A single tryptophan lay in the binding site, on a helix, with both oily and charged side chains around it. It belonged to the target, a 4'-phosphopantetheinyl transferase domain-containing protein from Lachnospiraceae, and the binder facing it was a three-helix miniprotein of 73 residues. Every structure and every change in binding described here was computed, not measured.

The target sequence, possibly one domain of the protein: MPTIYYAYYTPISDSISAISSQEHNLGHTLLLQGLQDLFQLSFSPEELEQALKTDANGKPYLPDHPEICFNITHCDQLAACVFHDRPIGIDAEFPGYYPDVLVDRALSESEKDFLQSHNADLPENREWFYRLWTLKEAYVKKYGIGVDTDLTDFSFTFSNVQGTLSVSCSDPAILCYQTNLNHGHILSVCYEGPEPSVKLVSCSQQHVPPR

The starting binder: MSELTRIMLTFYKAYLIAARLEKKEGETEDDVHDFVADQLRKVYKEFVGDSEEAIEEIERLIKEFEEAAKYFY

Structure prediction before any mutation:
Amino acid sequence: MPTIYYAYYTPISDSISAISSQEHNLGHTLLLQGLQDLFQLSFSPEELEQALKTDANGKPYLPDHPEICFNITHCDQLAACVFHDRPIGIDAEFPGYYPDVLVDRALSESEKDFLQSHNADLPENREWFYRLWTLKEAYVKKYGIGVDTDLTDFSFTFSNVQGTLSVSCSDPAILCYQTNLNHGHILSVCYEGPEPSVKLVSCSQQHVPPR
Amino acid sequence: MSELTRIMLTFYKAYLIAARLEKKEGETEDDVHDFVADQLRKVYKEFVGDSEEAIEEIERLIKEFEEAAKYFY
């Protein structure tokens, strides 16, 4: 069963590089926690750094443990790490302004029509963009390097059943998980079944300040 | 981080991802970063103009984003 570990953090500085380093280190902390909890592997931070390799896009992996698939995401005041026994991708964002180039490069025609049916100036329309975008990112990260995928060639479709939002992918090999975290972050996972659900584990002891 | 800086970082990440996904044969990582930097300069100019102060600020932001990029996924 796919299992997500996540944590909030408070920025230690105004420096973007320092914040990005802090997020990176938190992502590794979540990786260590999941490796211990799920796989009984106890690494020191130094041992983990020696065991990890990175692909050409900077995606970390454990070459000595191919049965352990994981992926890390971090965004404004949040980090998350997901674990599975098959290729998996995770992405998280806090909804804000978005550049029109992402719509043109990443969304299918049906997804563009979906956004146009919602008023683009409304705050909830920014949320819908990030619901699609985090799914596209999770999809790309699941397949990783070597997948030549035009993001406009596949689609995510939302349905609302009794107040529960459900999402599906036009790629039949892909199962989707999406949730709003308590502070408003959108978190998306793309994975291979048959597991119908994803486990979510909070590791945060810090709160996220309001925007 | 200011709202404008957050918007610019979002644009940086978006342009960087798009350029890497469409990377052509013979393009280097430096070519990708140069293209992305040029796009950011254009976007920033649209937001705040091209005063000497604005040009200095976007160049500072590009350097900071490029340093931070080693921590992106």

Each variant was compared with the parent sequence, the best design up to that point. Positions always refer to the binder, while names such as W133, that tryptophan, refer to the target unless marked otherwise.

The first variant combined R to P at position 6 with E to D at position 22. The arginine had sat near the like-charged R211, and the glutamate had leaned on R105 and formed a salt bridge with it. The modelled interaction was essentially unchanged, so neither edit was kept. Proline made no lasting contact, while aspartate preserved the charge pair, which may have limited any cost.

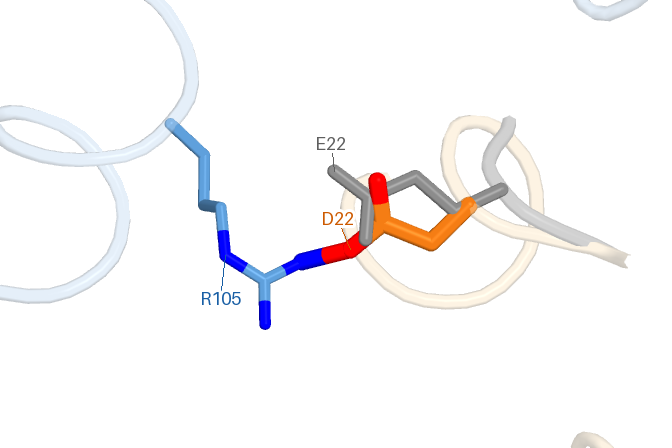
E to D at position 22 beside target R105, with the old side chain gray, the new one orange and the target blue. Throughout, dashed lines are the polar contacts of just the one model drawn; the description keeps to bonds found in a majority of the models.

E to D at position 22 then came with Y to D at position 73, where the terminal tyrosine had rested against K141. This pair was predicted to stabilize the complex and was carried forward. Position 22 still paired with R105, and binder D73 touched T73, hydrogen-bonded to H74 and formed a salt bridge with K141. Those polar contacts may have helped, though neither edit was isolated here.

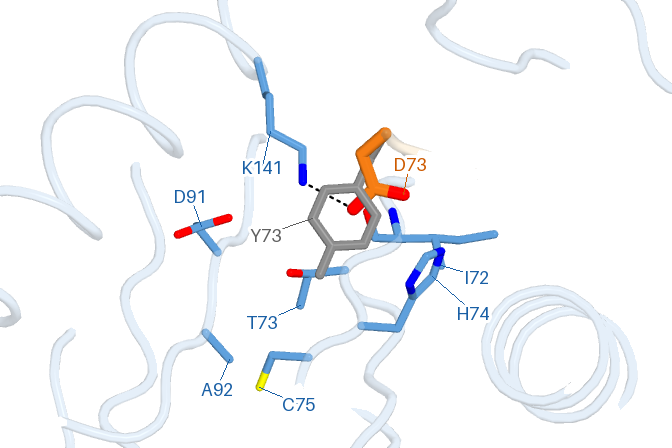
Y to D at position 73, with target T73, H74 and K141.

Next were I to D at position 7 and A to I at position 18, both in the first helix. The isoleucine had contacted Y97, and the alanine had only grazed V101 and R105. The modelled interaction got much stronger, and both edits entered the parent sequence. Binder I18 reached R105 and W133, whereas binder D7 just brushed G96 and Y97. Filling space beside the tryptophan was a plausible reason, but the credit belonged to the pair.

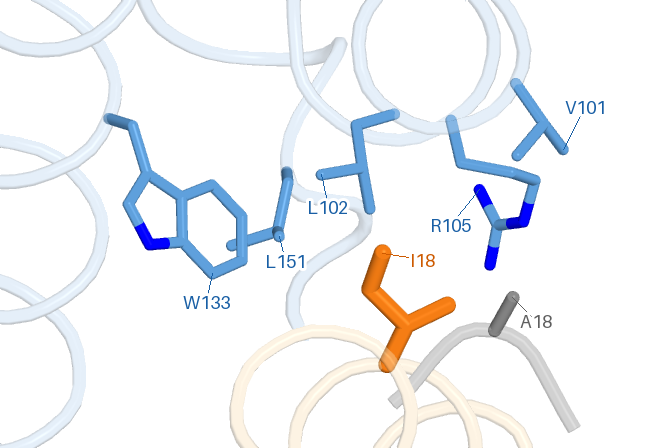
A to I at position 18, with target V101, R105 and W133.

R to H at position 6 replaced an arginine that now lay against F94 and formed a salt bridge with D76. This variant was expected to be a weaker binder and was dropped. Histidine touched only D76, without the charge pair. Its ring may have suited the spot poorly, though the lost contacts were not necessarily the cause.

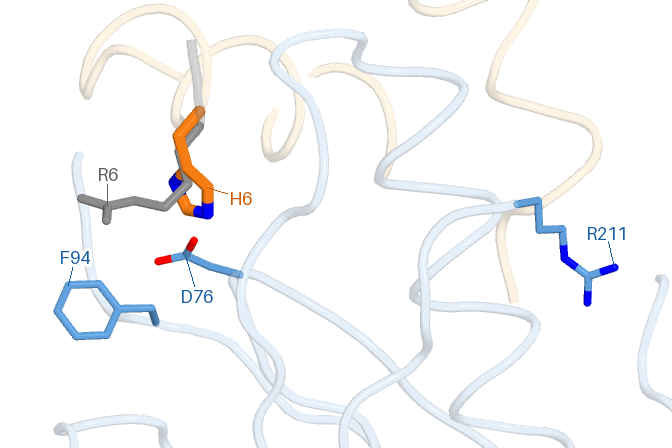
R to H at position 6, with target D76, F94 and R211.

In the third helix, E to D at position 64 shortened a side chain that had touched I16. The edit was predicted to destabilize the complex and was left behind. Aspartate kept that contact and added hydrogen bonds to S15, S17 and the nearby backbone, so its contacts did not explain the loss.

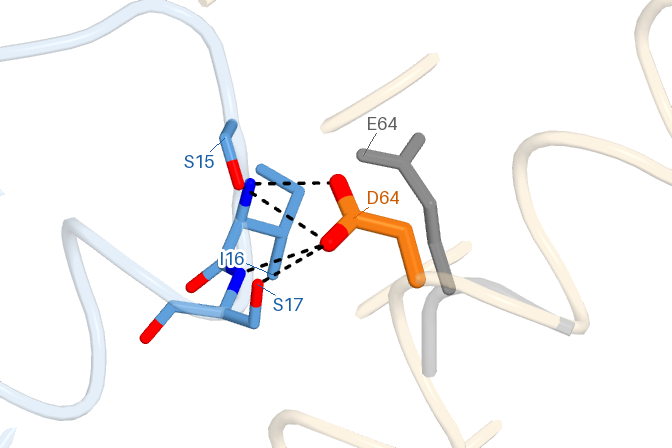
E to D at position 64, with target S15, I16 and S17.

Y to R at position 15 was paired with D to N at position 73. The tyrosine had covered P99, V101 and L102, and the aspartate had engaged T73, H74 and K141. The modelled interaction got much weaker, and the parent sequence stood. Arginine retained only V101, while asparagine touched I72 and hydrogen-bonded to H74 but lacked the salt bridge. Placing a charge on an oily patch near R105 may have been costly, although either edit could have contributed.

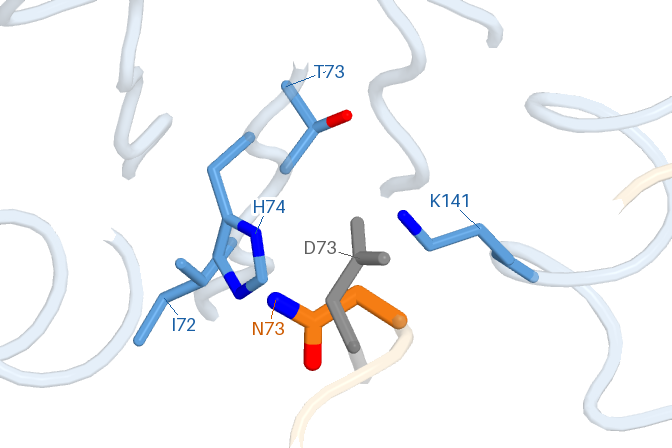
D to N at position 73, with target I72, H74 and K141.

D to E at position 22 lengthened the acid paired with R105, restoring the starting residue. The result was expected to be a stronger binder and became the parent sequence. The salt bridge remained, and binder F11 shifted from Y97 and Y98 to V101 and L102. The longer reach perhaps let the helix settle more comfortably.

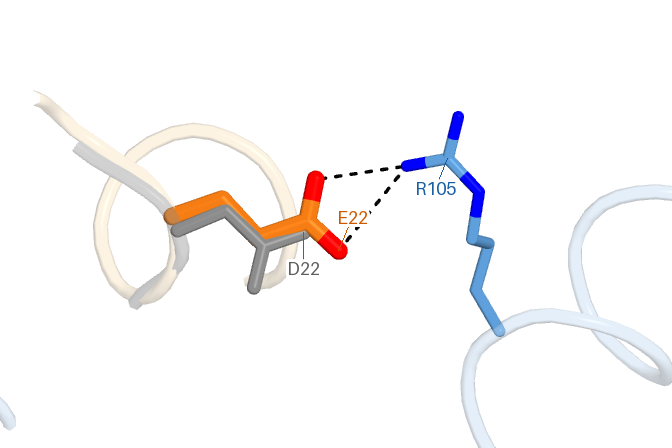
D to E at position 22, with target R105.

In the second helix came V to I at position 43 and V to I at position 48. The former valine had touched P99, and the latter had no consistent partner. Predicted binding stayed about level, and neither edit was retained. Both isoleucines behaved like the valines, suggesting that the extra carbons found nothing useful to fill.

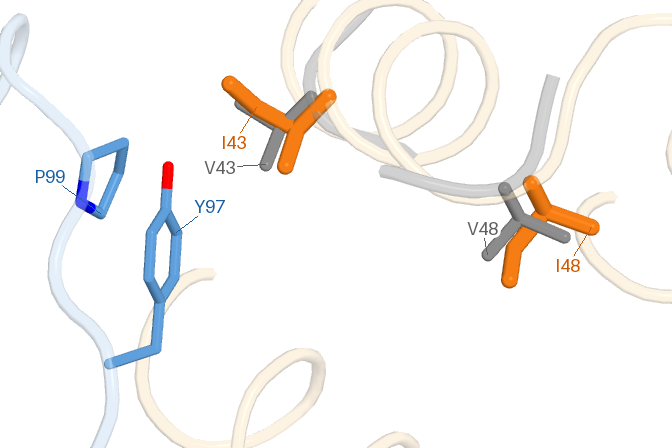
V to I at positions 43 and 48, with target Y97 and P99.

Another variant joined F to L at position 47 with E to L at position 64, whose residues had contacted Y97 and I16 respectively. The modelled interaction hardly moved, leaving the parent sequence in place. Each leucine kept the same partner, so neither the ring nor the charge seemed essential.

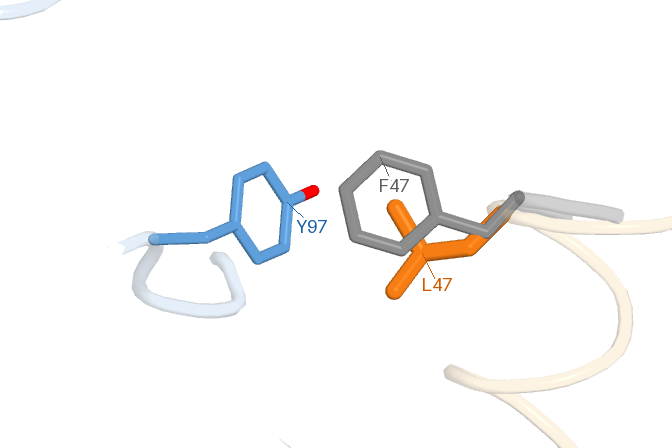
F to L at position 47, with target Y97.

F to L at position 47 appeared again, with Y to M at position 15. The phenylalanine had met Y97, while the tyrosine had touched V101 and hydrogen-bonded to R105. Together the edits were predicted to stabilize the complex, and both were kept. Leucine stayed on Y97, and methionine lay across V101 and L102. A flexible, nonpolar chain plausibly suited that patch, though methionine was never tested alone.

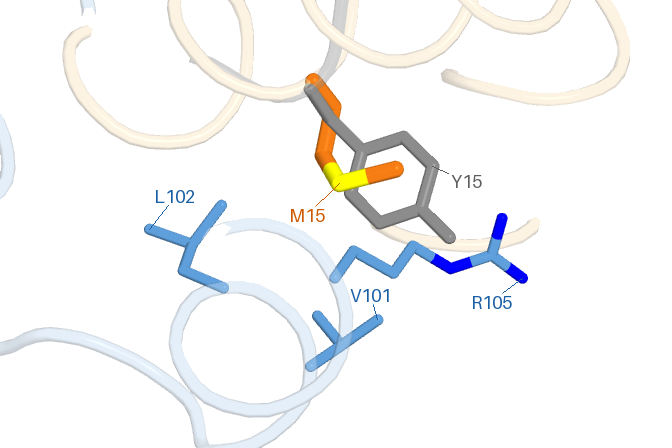
Y to M at position 15, with target V101, L102 and R105.

Then came I to R at position 17 and L to I at position 21. The old isoleucine had rested on W133 and E137, the leucine on V140 and L151. This variant was expected to bind about as well and was not adopted. Arginine gave up W133 for a salt bridge with E137, possibly an even trade, and position 21 added a contact with T149.

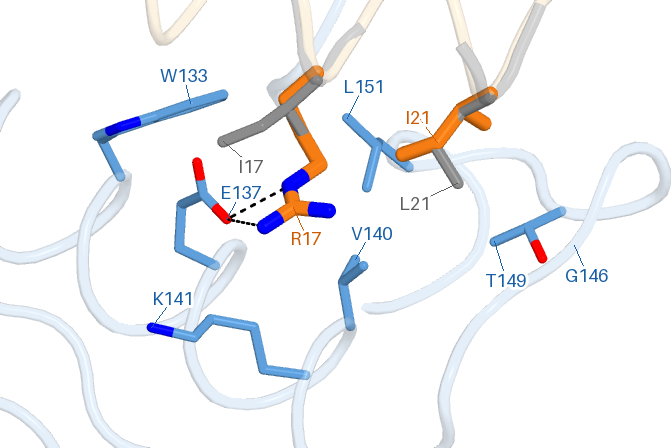
I to R at position 17 and L to I at position 21, with target W133, E137, V140 and L151.

I to W at position 18 accompanied E to W at position 64. The isoleucine had sat against R105 and W133, the glutamate against I16. These edits were predicted to destabilize the complex greatly and were discarded. Binder W18 contacted V101, L102 and R105 but missed W133, while binder W64 stayed on I16. Binder K13 also lost its salt bridge with E23, so the added bulk may have displaced the first helix.

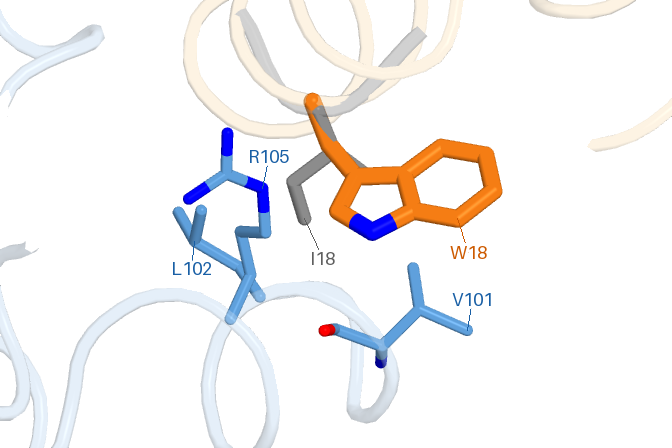
I to W at position 18, with target V101, L102 and R105, and the old binder laid onto the new pose.

L to M at position 21 altered the side chain facing V140 and L151. No real change in binding was predicted, and leucine stayed. Methionine reached the same residues, suggesting a patch tolerant of similarly sized nonpolar chains.

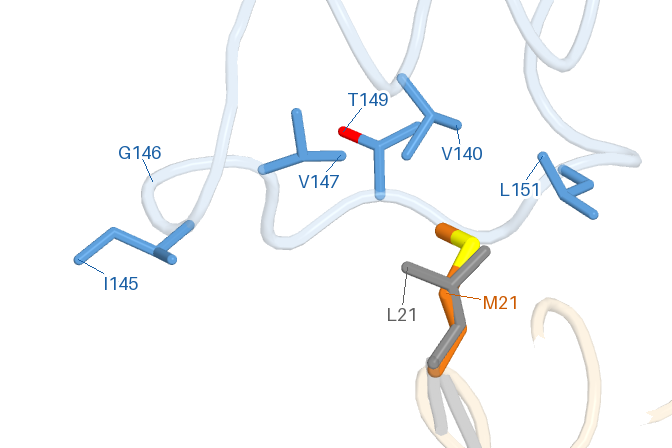
L to M at position 21, with target V140 and L151.

D to L at position 7 came with V to A at position 43. The aspartate had lain along G96 and Y97, hydrogen-bonding to the Y97 backbone, and the valine had touched P99. The modelled interaction got weaker, so both edits were dropped. The new residues kept those neighbours, but leucine's side chain could not make the hydrogen bond and alanine offered less surface. Either might have been responsible.

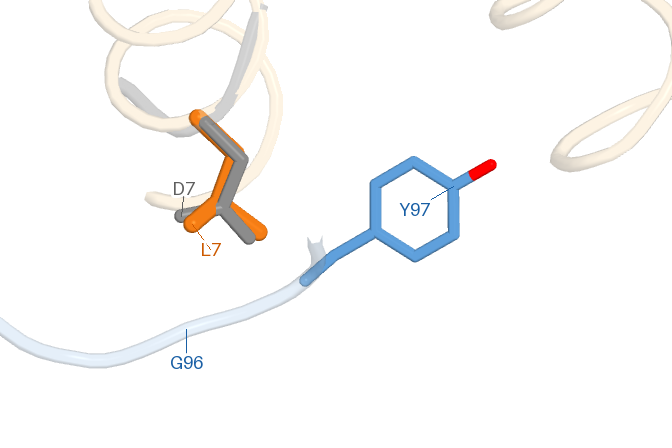
D to L at position 7, with target G96 and Y97.

R to L at position 6 and K to H at position 13 replaced an arginine touching D76 and F94 and a lysine paired with E23. Expected binding was much the same, and the parent sequence remained. Leucine kept D76, while histidine only skimmed E93 and E137. The F94 contact and the E23 salt bridge therefore looked dispensable.

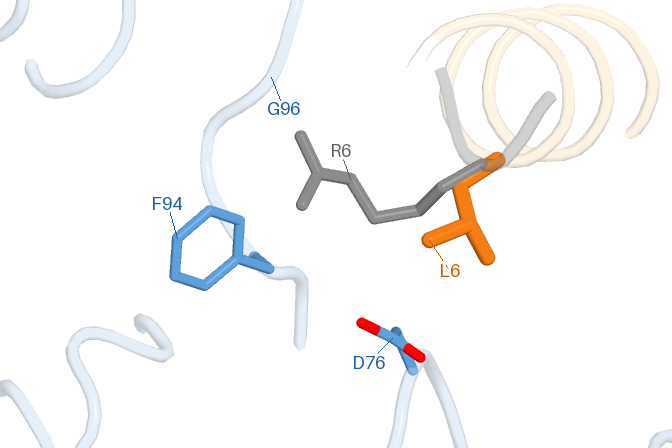
R to L at position 6, with target D76, F94 and G96.

T to W at position 10 was combined with K to A at position 13. The threonine had touched Y130, and the lysine had paired with E23. This variant was expected to be a weaker binder and was set aside. Tryptophan hydrogen-bonded to E93 and pressed against Y98, L102, F129, Y130 and W133, while alanine had no regular partner. Positions 1, 6 and 7 each lost a contact, hinting that the ring crowded the interface.

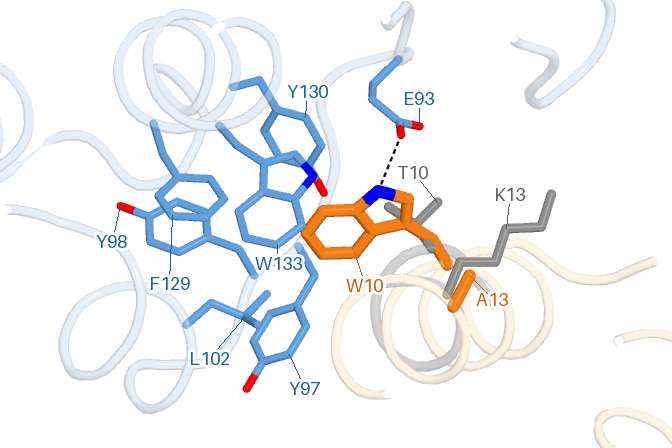
T to W at position 10 and K to A at position 13, with target E93, Y130 and W133.

D to Y at position 73 returned the starting tyrosine in place of an aspartate that paired with K141 but sat near the like-charged E137. The modelled interaction held roughly steady, and aspartate was retained. Tyrosine made a backbone hydrogen bond to H24. Attraction and repulsion may have nearly cancelled for the aspartate in this parent sequence.

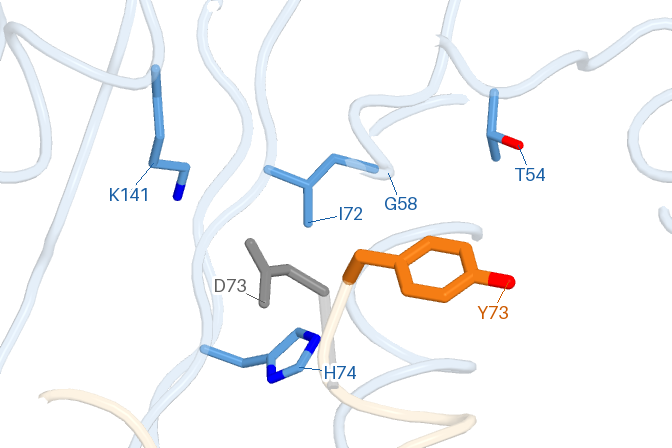
D to Y at position 73, with target I72, H74 and K141.

The best design thus carried I to D at position 7, Y to M at position 15, A to I at position 18, F to L at position 47 and Y to D at position 73. It was expected to be a much stronger binder than the start, and its interface was predicted with confidence.

Its sequence: MSELTRDMLTFYKAMLIIARLEKKEGETEDDVHDFVADQLRKVYKELVGDSEEAIEEIERLIKEFEEAAKYFD

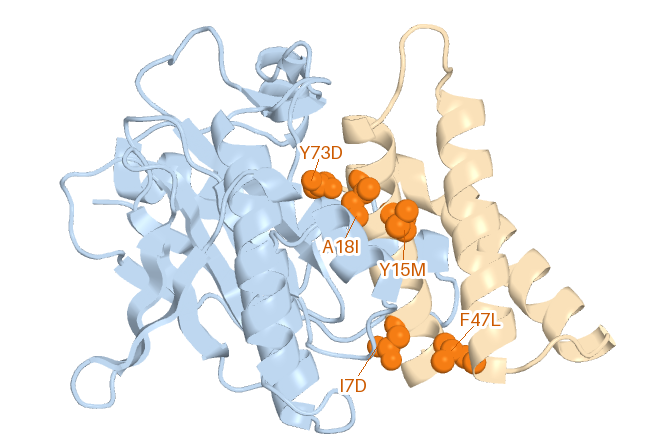
The whole final complex, with the target pale blue, the binder pale orange and side chains that differ from the start as orange spheres.

The predictions favored a binder whose first helix carried most of the interface. That meant nonpolar side chains at positions 11, 14 and 15 over the patch of P99, V101 and L102, isoleucine at position 18 against W133, and a medium-sized nonpolar residue at position 21 against V140 and L151. Acids flanked this stripe: aspartate at position 7 met the Y97 backbone, and glutamate was preferred to aspartate at position 22, opposite R105.

Support came from positions 43 and 47 on P99 and Y97, and from the third helix along I16 to H24, while position 73 accepted aspartate or tyrosine. The predictions disfavored histidine at position 6 and aspartate at position 64. They also went against paired edits that included arginine at position 15, leucine at position 7, or tryptophan at positions 10, 18 or 64. On this target, a snug fit appeared to count for more than extra contacts.